# Editing a minibinder against a peptidase S24/S26 domain protein

How does a small protein grip a surface where greasy and charged groups lie side by side? Covering nonpolar side chains releases water, but covering polar ones costs energy unless they find new partners. The target here, a peptidase S24/S26A/S26B/S26C domain-containing protein from Mycoplasmatota, posed that problem with strands bearing valines and aromatic rings next to a helix rich in polar residues.

Every effect on binding described here comes from computation rather than experiment, as does every structure.

Target sequence: MIQNTILNQLNEKGFVVSKIRGVSMWPFFNQKNTQVYIKSALNYNKNDCILFLRDDGSLIMHRILYLKKDFFLVCGDNQSQLEKVYCSQIKGKMTEYYINGHTRRPIGIKYHVYVRWIRITRPIRVIRDLLKHIIKKIINKK

Starting binder, 71 residues: QDIIEFRNPVLEDPDGRRYRMRSVRMEGARATLYPLRGRPYRVPFYLDDDDYYVFETPAGDLRVPKSAERR

The two are predicted to dock like this:
Amino acid sequence: MIQNTILNQLNEKGFVVSKIRGVSMWPFFNQKNTQVYIKSALNYNKNDCILFLRDDGSLIMHRILYLKKDFFLVCGDNQSQLEKVYCSQIKGKMTEYYINGHTRRPIGIKYHVYVRWIRITRPIRVIRDLLKHIIKKIINKK
Amino acid sequence: QDIIEFRNPVLEDPDGRRYRMRSVRMEGARATLYPLRGRPYRVPFYLDDDDYYVFETPAGDLRVPKSAERR
């Protein structure tokens, strides 16, 4: 049985504050002092940062880029690959965050400009990741 | 309202030193620590992988088990 503190807290209280690790949401999250306030919600929209459960049991926080009829397409801010996520996999969304002890909300003009910049630059990250894959194949072939 | 309150909790630092508080109130994504003496102060917090609430104070991290919350 896999125990997950974040899921248990969300199921019990409907909210949780968690510390973000990894680089998938860079540059939005500072790798050091970023805490994220996550709440369960009935509805999720474009640009929400959601916490969802992958089929392998991992909890991931990524951004909804596209709404589809029966699912969402999500991607990390530092990533290129779109991932299909069904509503049943979503455990909550970010409604506040702390960077270096300063409370912020994912709203306002600066935030929306940032999100548009991330969307526009995703093709550059697609090229970056394709190049990494090609180089890796060349190295592993010999 | 998303409020979690511990009455008369004992917080622990990484060295195992214990600090008594009148209360700790977690509201939203910030916590207010009410020491036995002195003014209350607000700090960021998070729930760690070991079921501890961790409070990031200027003097260092303090923690309390989630299980110390009595219903």

Each candidate was made from, and compared with, the reference, meaning the best design up to that point. Edited residues belong to the binder, and the residues they contact belong to the target.

## 1. Asp2→Met + Ile3→Tyr + Glu69→Gln

Binder Asp2 lay against the target's Phe15 and Tyr37, hydrogen-bonding to Tyr37 and pairing with Lys39. Ile3 grazed Phe15, and Glu69 formed a salt bridge with Lys13. The candidate was a poorer predicted binder. It could not be placed reliably on the target, and no single edit could be blamed.

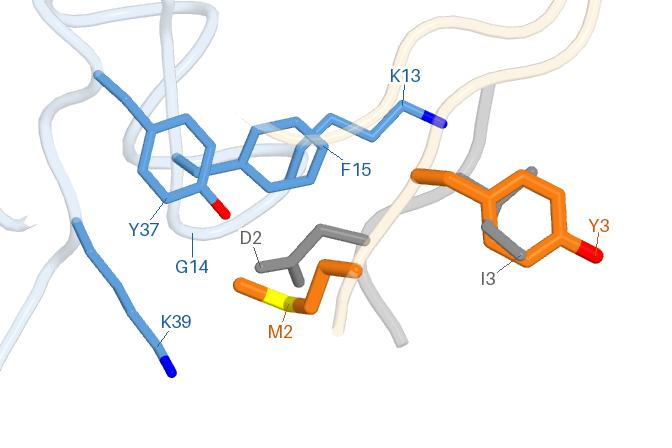
Asp2→Met and Ile3→Tyr near target Phe15, Tyr37 and Lys39, with old side chains gray, new ones orange and target residues blue. Throughout, dashed lines are the polar contacts of just the one model drawn; the text counts only contacts that most of the models share.

## 2. Asp2→Gly

This edit removed the side chain that met the target's Phe15, Tyr37 and Lys39. Predicted affinity was higher, and the candidate became the reference. Gly2 hydrogen-bonded to Tyr37 through its backbone. Perhaps holding a carboxylate against aromatic rings had cost more than the salt bridge returned, or glycine let the loop settle more comfortably.

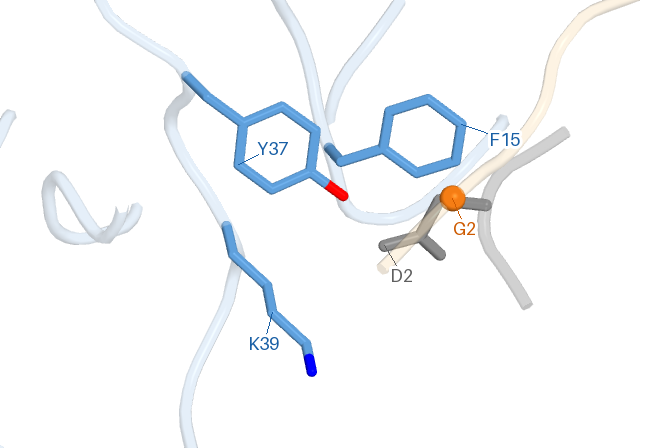
Asp2→Gly beside target Phe15, Tyr37 and Lys39.

## 3. Arg30→Lys + Leu47→Lys + Glu56→Ala

Arg30 rested on target Tyr98 and hydrogen-bonded to Thr103. Leu47 contacted Thr5, Gln9 and Val16 and shared a backbone hydrogen bond with Val17, while Glu56 paired with Lys19 and hydrogen-bonded to Gln35. Together, the edits were predicted to impair binding severely. No dependable bound arrangement emerged, leaving their separate effects unresolved.

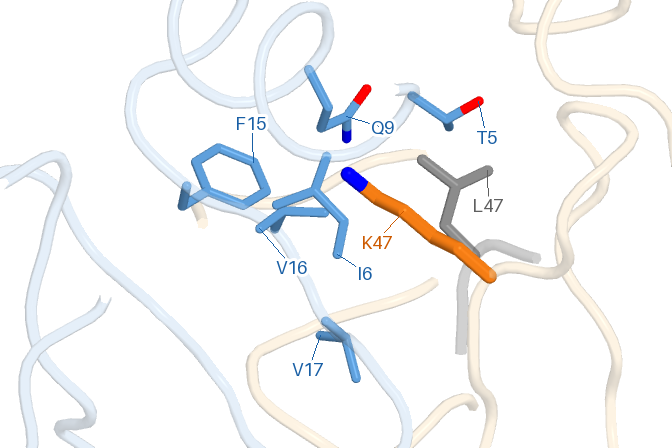
Leu47→Lys, overlaid on the earlier design's pose, near target Thr5, Gln9 and Val16.

## 4. Ala29→Met

Ala29, in a binder loop, only skimmed the target's Val17, Tyr37, Glu96, Tyr97 and Tyr98. The methionine version was a better predicted binder and was carried forward. Met29 nestled against Gln35, Val36, Tyr37, Glu96, Tyr97, Tyr98 and Thr103, although binder Arg30 lost its packing against Tyr98. A flexible nonpolar chain probably filled space that alanine had left open.

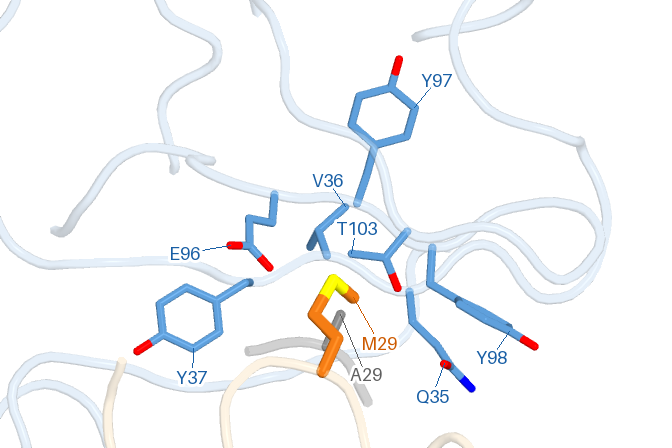
Ala29→Met among target Val36, Tyr37, Tyr97 and Tyr98.

## 5. Met29→Glu

Glutamate replaced the methionine lodged among the target's Tyr37, Glu96 and Tyr98. Predicted affinity was far lower. The model found no trustworthy placement, plausibly because a negative charge would have been shielded from water close to the acidic Glu96.

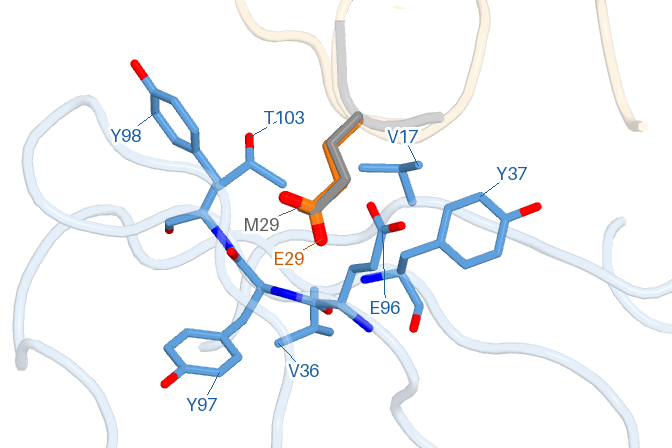
Met29→Glu, overlaid on the earlier design's pose, near target Tyr37, Glu96 and Tyr98.

## 6. Met29→His

Met29, spanning the target patch from Gln35 to Thr103, next became histidine. This made a much poorer predicted binder. His29 touched only Tyr98 and Thr103, hydrogen-bonding to the latter. The rigid, polar ring apparently could not follow methionine toward Tyr37 and Tyr97.

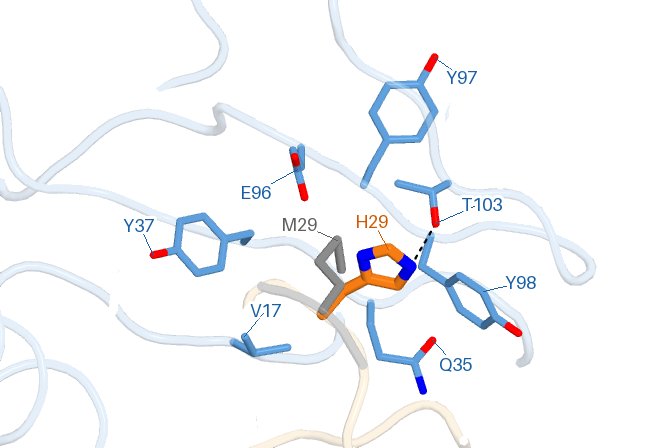
Met29→His near target Tyr37, Tyr98 and Thr103.

## 7. Leu47→Lys

Leu47, which sat against target Thr5, Gln9 and Val16, was now edited alone. The change was predicted to impair binding greatly. Lys47 kept the backbone bond to Val17 and touched Ile6, Gln9 and Val16. Binder Tyr53 gained packing on Gln9, but binder Asp49, Asp51 and Lys66 lost hydrogen bonds to the target helix. A charge among nonpolar groups likely unsettled this region, and may have contributed to the result of candidate 3.

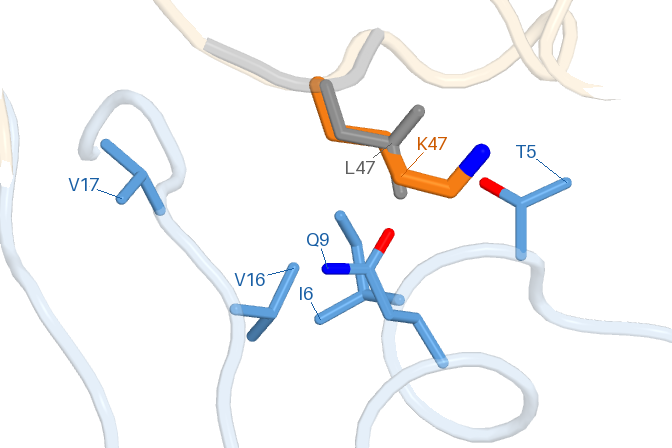
Leu47→Lys beside target Ile6, Gln9, Val16 and Val17.

## 8. Gly2→Ala + Asp49→Glu + Asp51→Tyr

The backbones of Gly2 and Asp49 hydrogen-bonded to target Tyr37 and Thr5, respectively, and Asp51 both touched and hydrogen-bonded to Thr5. The combination had much lower predicted affinity. Ala2 met Phe15 but lost the Tyr37 bond, Glu49 kept its backbone bond, and Tyr51 lay on Thr5 without hydrogen-bonding. Either lost bond might have mattered.

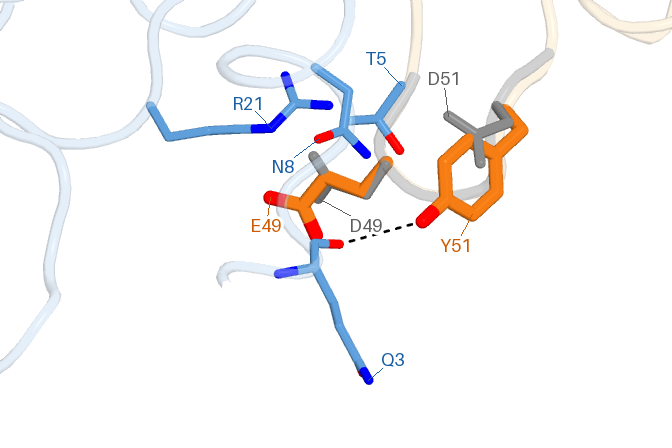
Asp49→Glu and Asp51→Tyr near target Thr5, Asn8 and Arg21.

## 9. Asp49→Glu

On its own, this edit lengthened the residue whose backbone bonded to target Thr5. Predicted affinity was essentially unchanged, so the reference stayed. Glu49 kept that bond and reached Arg21, forming a salt bridge that may have been too exposed to water to add much. Candidate 8 therefore probably suffered from its other edits, or from the combination.

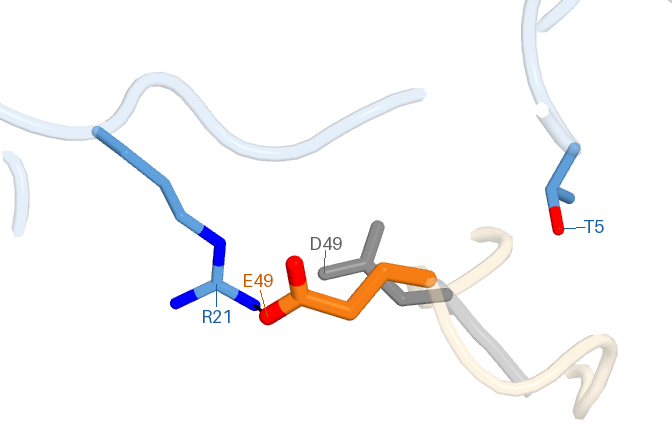
Asp49→Glu with target Thr5 and Arg21.

## 10. Ile3→Met

Ile3 made only glancing contact with target Phe15. The candidate was a comparable predicted binder and was not kept. Met3 was just as remote, suggesting that this position lay largely outside the interface.

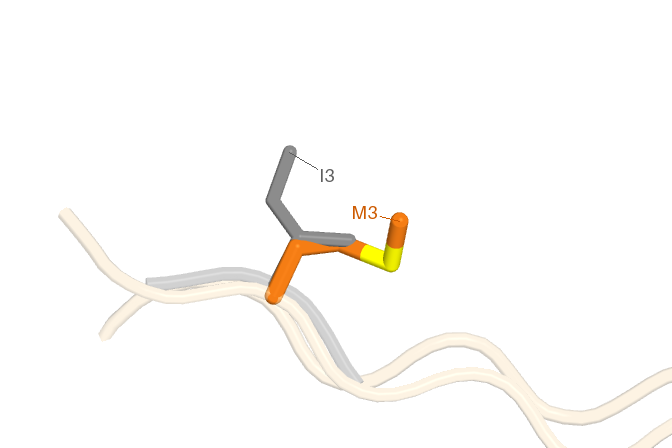
Ile3→Met, with no target residue close enough to draw.

## 11. Ile3→Val + Met29→Val + Phe45→Trp

Ile3 brushed target Phe15, Met29 occupied the patch around Tyr37 and Tyr98, and Phe45 rested on Val17. These edits were predicted to improve binding, and all three entered the reference.

Val3 remained peripheral. Val29 gave up Gln35 and Val36, kept methionine's other contacts and added a backbone hydrogen bond to Glu96. Trp45 covered Phe15 as well as Val17. Elsewhere, binder Arg30 gained a bond to the target's Gly101 backbone, while binder Asp49 and Asp51 lost theirs to Thr5. A snugger loop and a broader ring were both plausible contributors, but neither was tested alone.

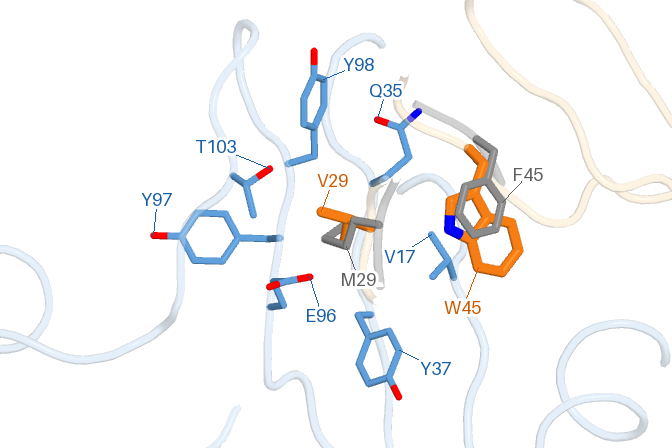
Met29→Val and Phe45→Trp near target Val17, Tyr37, Glu96 and Tyr98.

## 12. Asp48→Ala

Asp48 scarcely reached target Thr5. Alanine left predicted affinity about the same and was not adopted. Ala48 was equally marginal. The hydrogen bonds from binder Asp49 and Asp51 to Thr5 returned, while Asp51's packing there and binder Arg30's bond to Gly101 disappeared. These shifts may have been minor or may have cancelled.

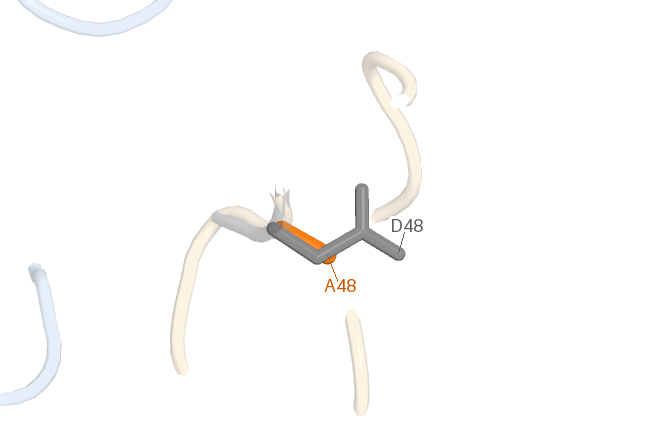
Asp48→Ala, with no target residue near enough to show.

## 13. Val29→Tyr

Val29 fitted against target Tyr37, Glu96, Tyr97, Tyr98 and Thr103, its backbone bonded to Glu96. Tyrosine gave a far poorer predicted binder. Like histidine, it retained only Tyr98 and Thr103, with a hydrogen bond to Thr103, and binder Arg30 lost its own bond to that residue. The patch seemed too confined for a ring.

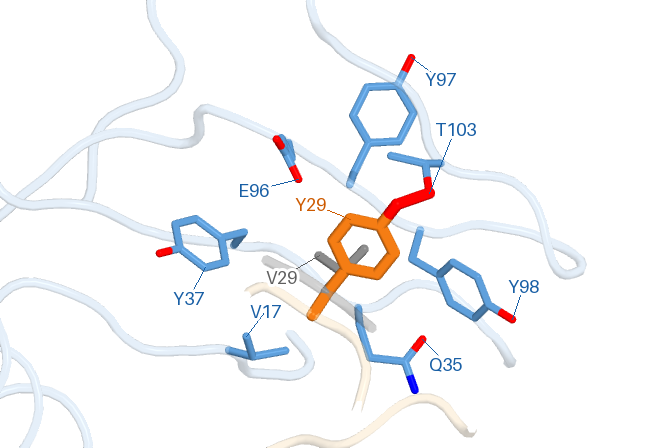
Val29→Tyr near target Tyr37, Tyr98 and Thr103.

## 14. Gln1→Trp

The binder's first residue leaned on target Tyr37 and hydrogen-bonded to Glu96. Predicted affinity was lower with tryptophan. Trp1 made no lasting contact with the target, so the edit probably surrendered glutamine's interactions for nothing in return.

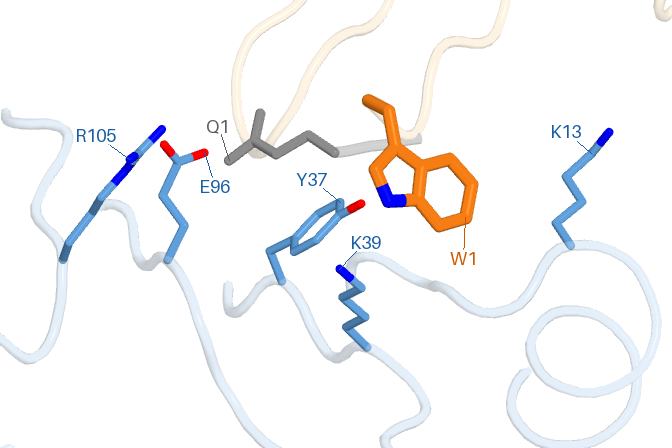
Gln1→Trp near target Tyr37, Glu96 and Arg105.

## 15. Gln1→Tyr + Trp45→Tyr + Lys66→Gln

Gln1 engaged target Tyr37 and Glu96, Trp45 covered Phe15 and Val17, and Lys66 hydrogen-bonded to Gln9 and paired with Glu12. The set was predicted to impair binding. Tyr1 touched Tyr37 and hydrogen-bonded to Glu96 and Arg105. Binder Val29 also reached Val36, and the hydrogen bonds to Thr5 reappeared. However, Tyr45 lost Phe15 and Gln66 lost the salt bridge. Those losses may have outweighed the gains, though the edits could not be separated.

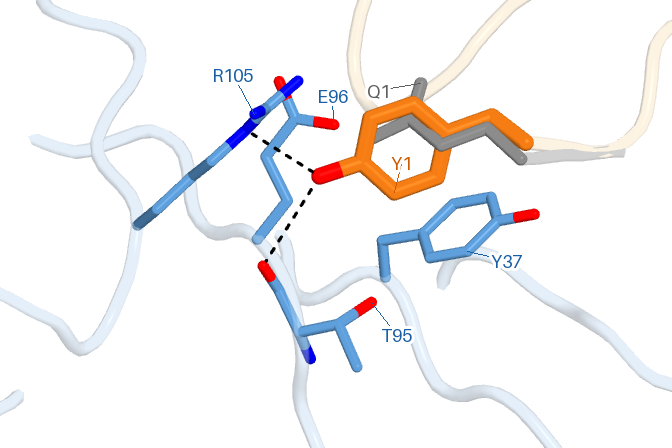
Gln1→Tyr beside target Tyr37, Glu96 and Arg105.

## 16. Leu47→Ala

This edit trimmed the leucine lying against target Thr5, Gln9 and Val16. The result was a poorer predicted binder. Ala47 kept only the backbone bond to Val17, while binder Trp45 slipped off Phe15 and binder Asp51 off Thr5. Taken with the lysine result, this suggested that the position needed nonpolar bulk, which also supported its neighbors.

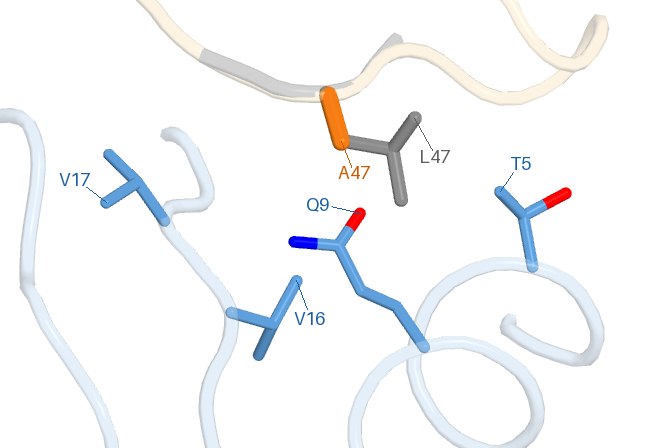
Leu47→Ala near target Thr5, Gln9, Val16 and Val17.

## 17. Arg30→Tyr

Arg30 lay along target Tyr98 and hydrogen-bonded to Thr103 and the Gly101 backbone. Tyrosine was predicted to impair binding. Tyr30 touched Tyr98 and Thr103 and kept the Thr103 bond, but lost the one to Gly101. These contacts did not clearly explain the decline, though a stiff ring may have fitted less easily than a flexible chain.

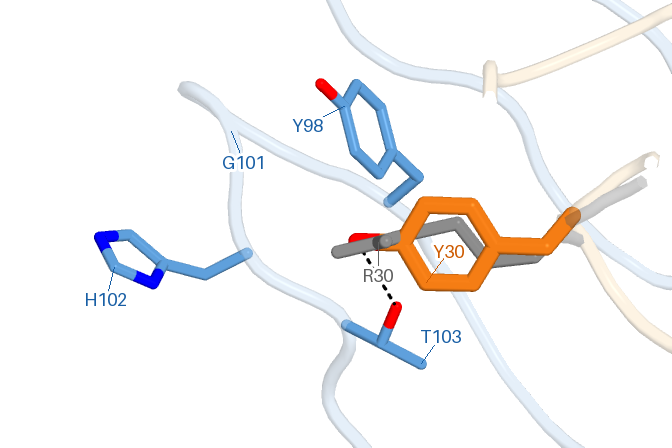
Arg30→Tyr with target Tyr98, Gly101 and Thr103.

## 18. Arg30→Gln

The same arginine, in contact with target Tyr98, Gly101 and Thr103, became glutamine. Predicted affinity hardly moved, and the reference was retained. Gln30 rested on Tyr98 without either hydrogen bond. Those bonds and the positive charge thus appeared dispensable, pointing to shape as tyrosine's likelier problem.

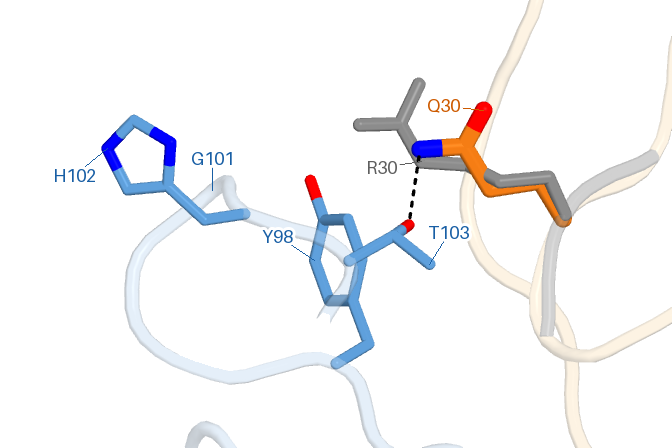
Arg30→Gln with target Tyr98, Gly101 and Thr103.

## What this target wants from a binder

The best design overall was candidate 11, which differed from the start by Asp2→Gly + Ile3→Val + Ala29→Val + Phe45→Trp. It was a far better predicted binder than the starting design, with a confidently modelled interface.

Final sequence: QGVIEFRNPVLEDPDGRRYRMRSVRMEGVRATLYPLRGRPYRVPWYLDDDDYYVFETPAGDLRVPKSAERR

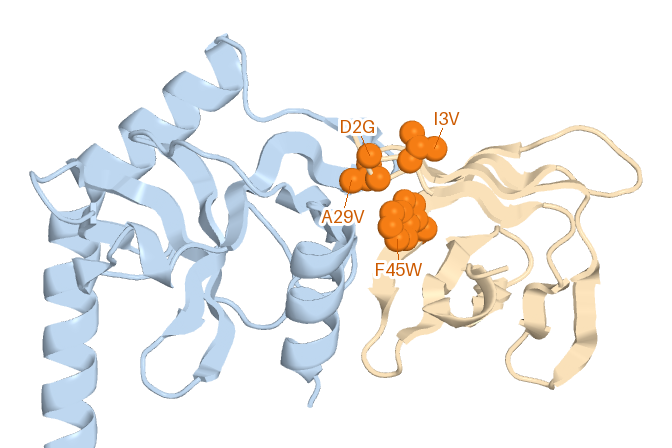
The final complex, with the target pale blue, the binder pale orange and side chains that differ from the start as orange spheres.

The predictions favored nonpolar side chains of the right shape at two anchors. Binder position 29 suited methionine or valine against the target's Tyr37, Tyr97 and Tyr98. Position 47 suited leucine against the target's Val16 and neighboring helix, with its backbone bonded to Val17. Nearby, binder Trp45 covered Phe15 and Val17, although its individual benefit was not established.

Around these anchors, the predictions favored glycine at binder position 2, glutamine over tryptophan at position 1, and a flexible polar chain at position 30. Positions 3, 48 and 49 tolerated the single edits tried. Binder Tyr46 lay along the target strand, and binder Glu56, Lys66 and Glu69 paired with target Lys19, Glu12 and Lys13, but none of these was tested alone.

The changes to avoid, according to the predictions, were a charge at either anchor, a ring at position 29 or 30, and a small side chain at position 47.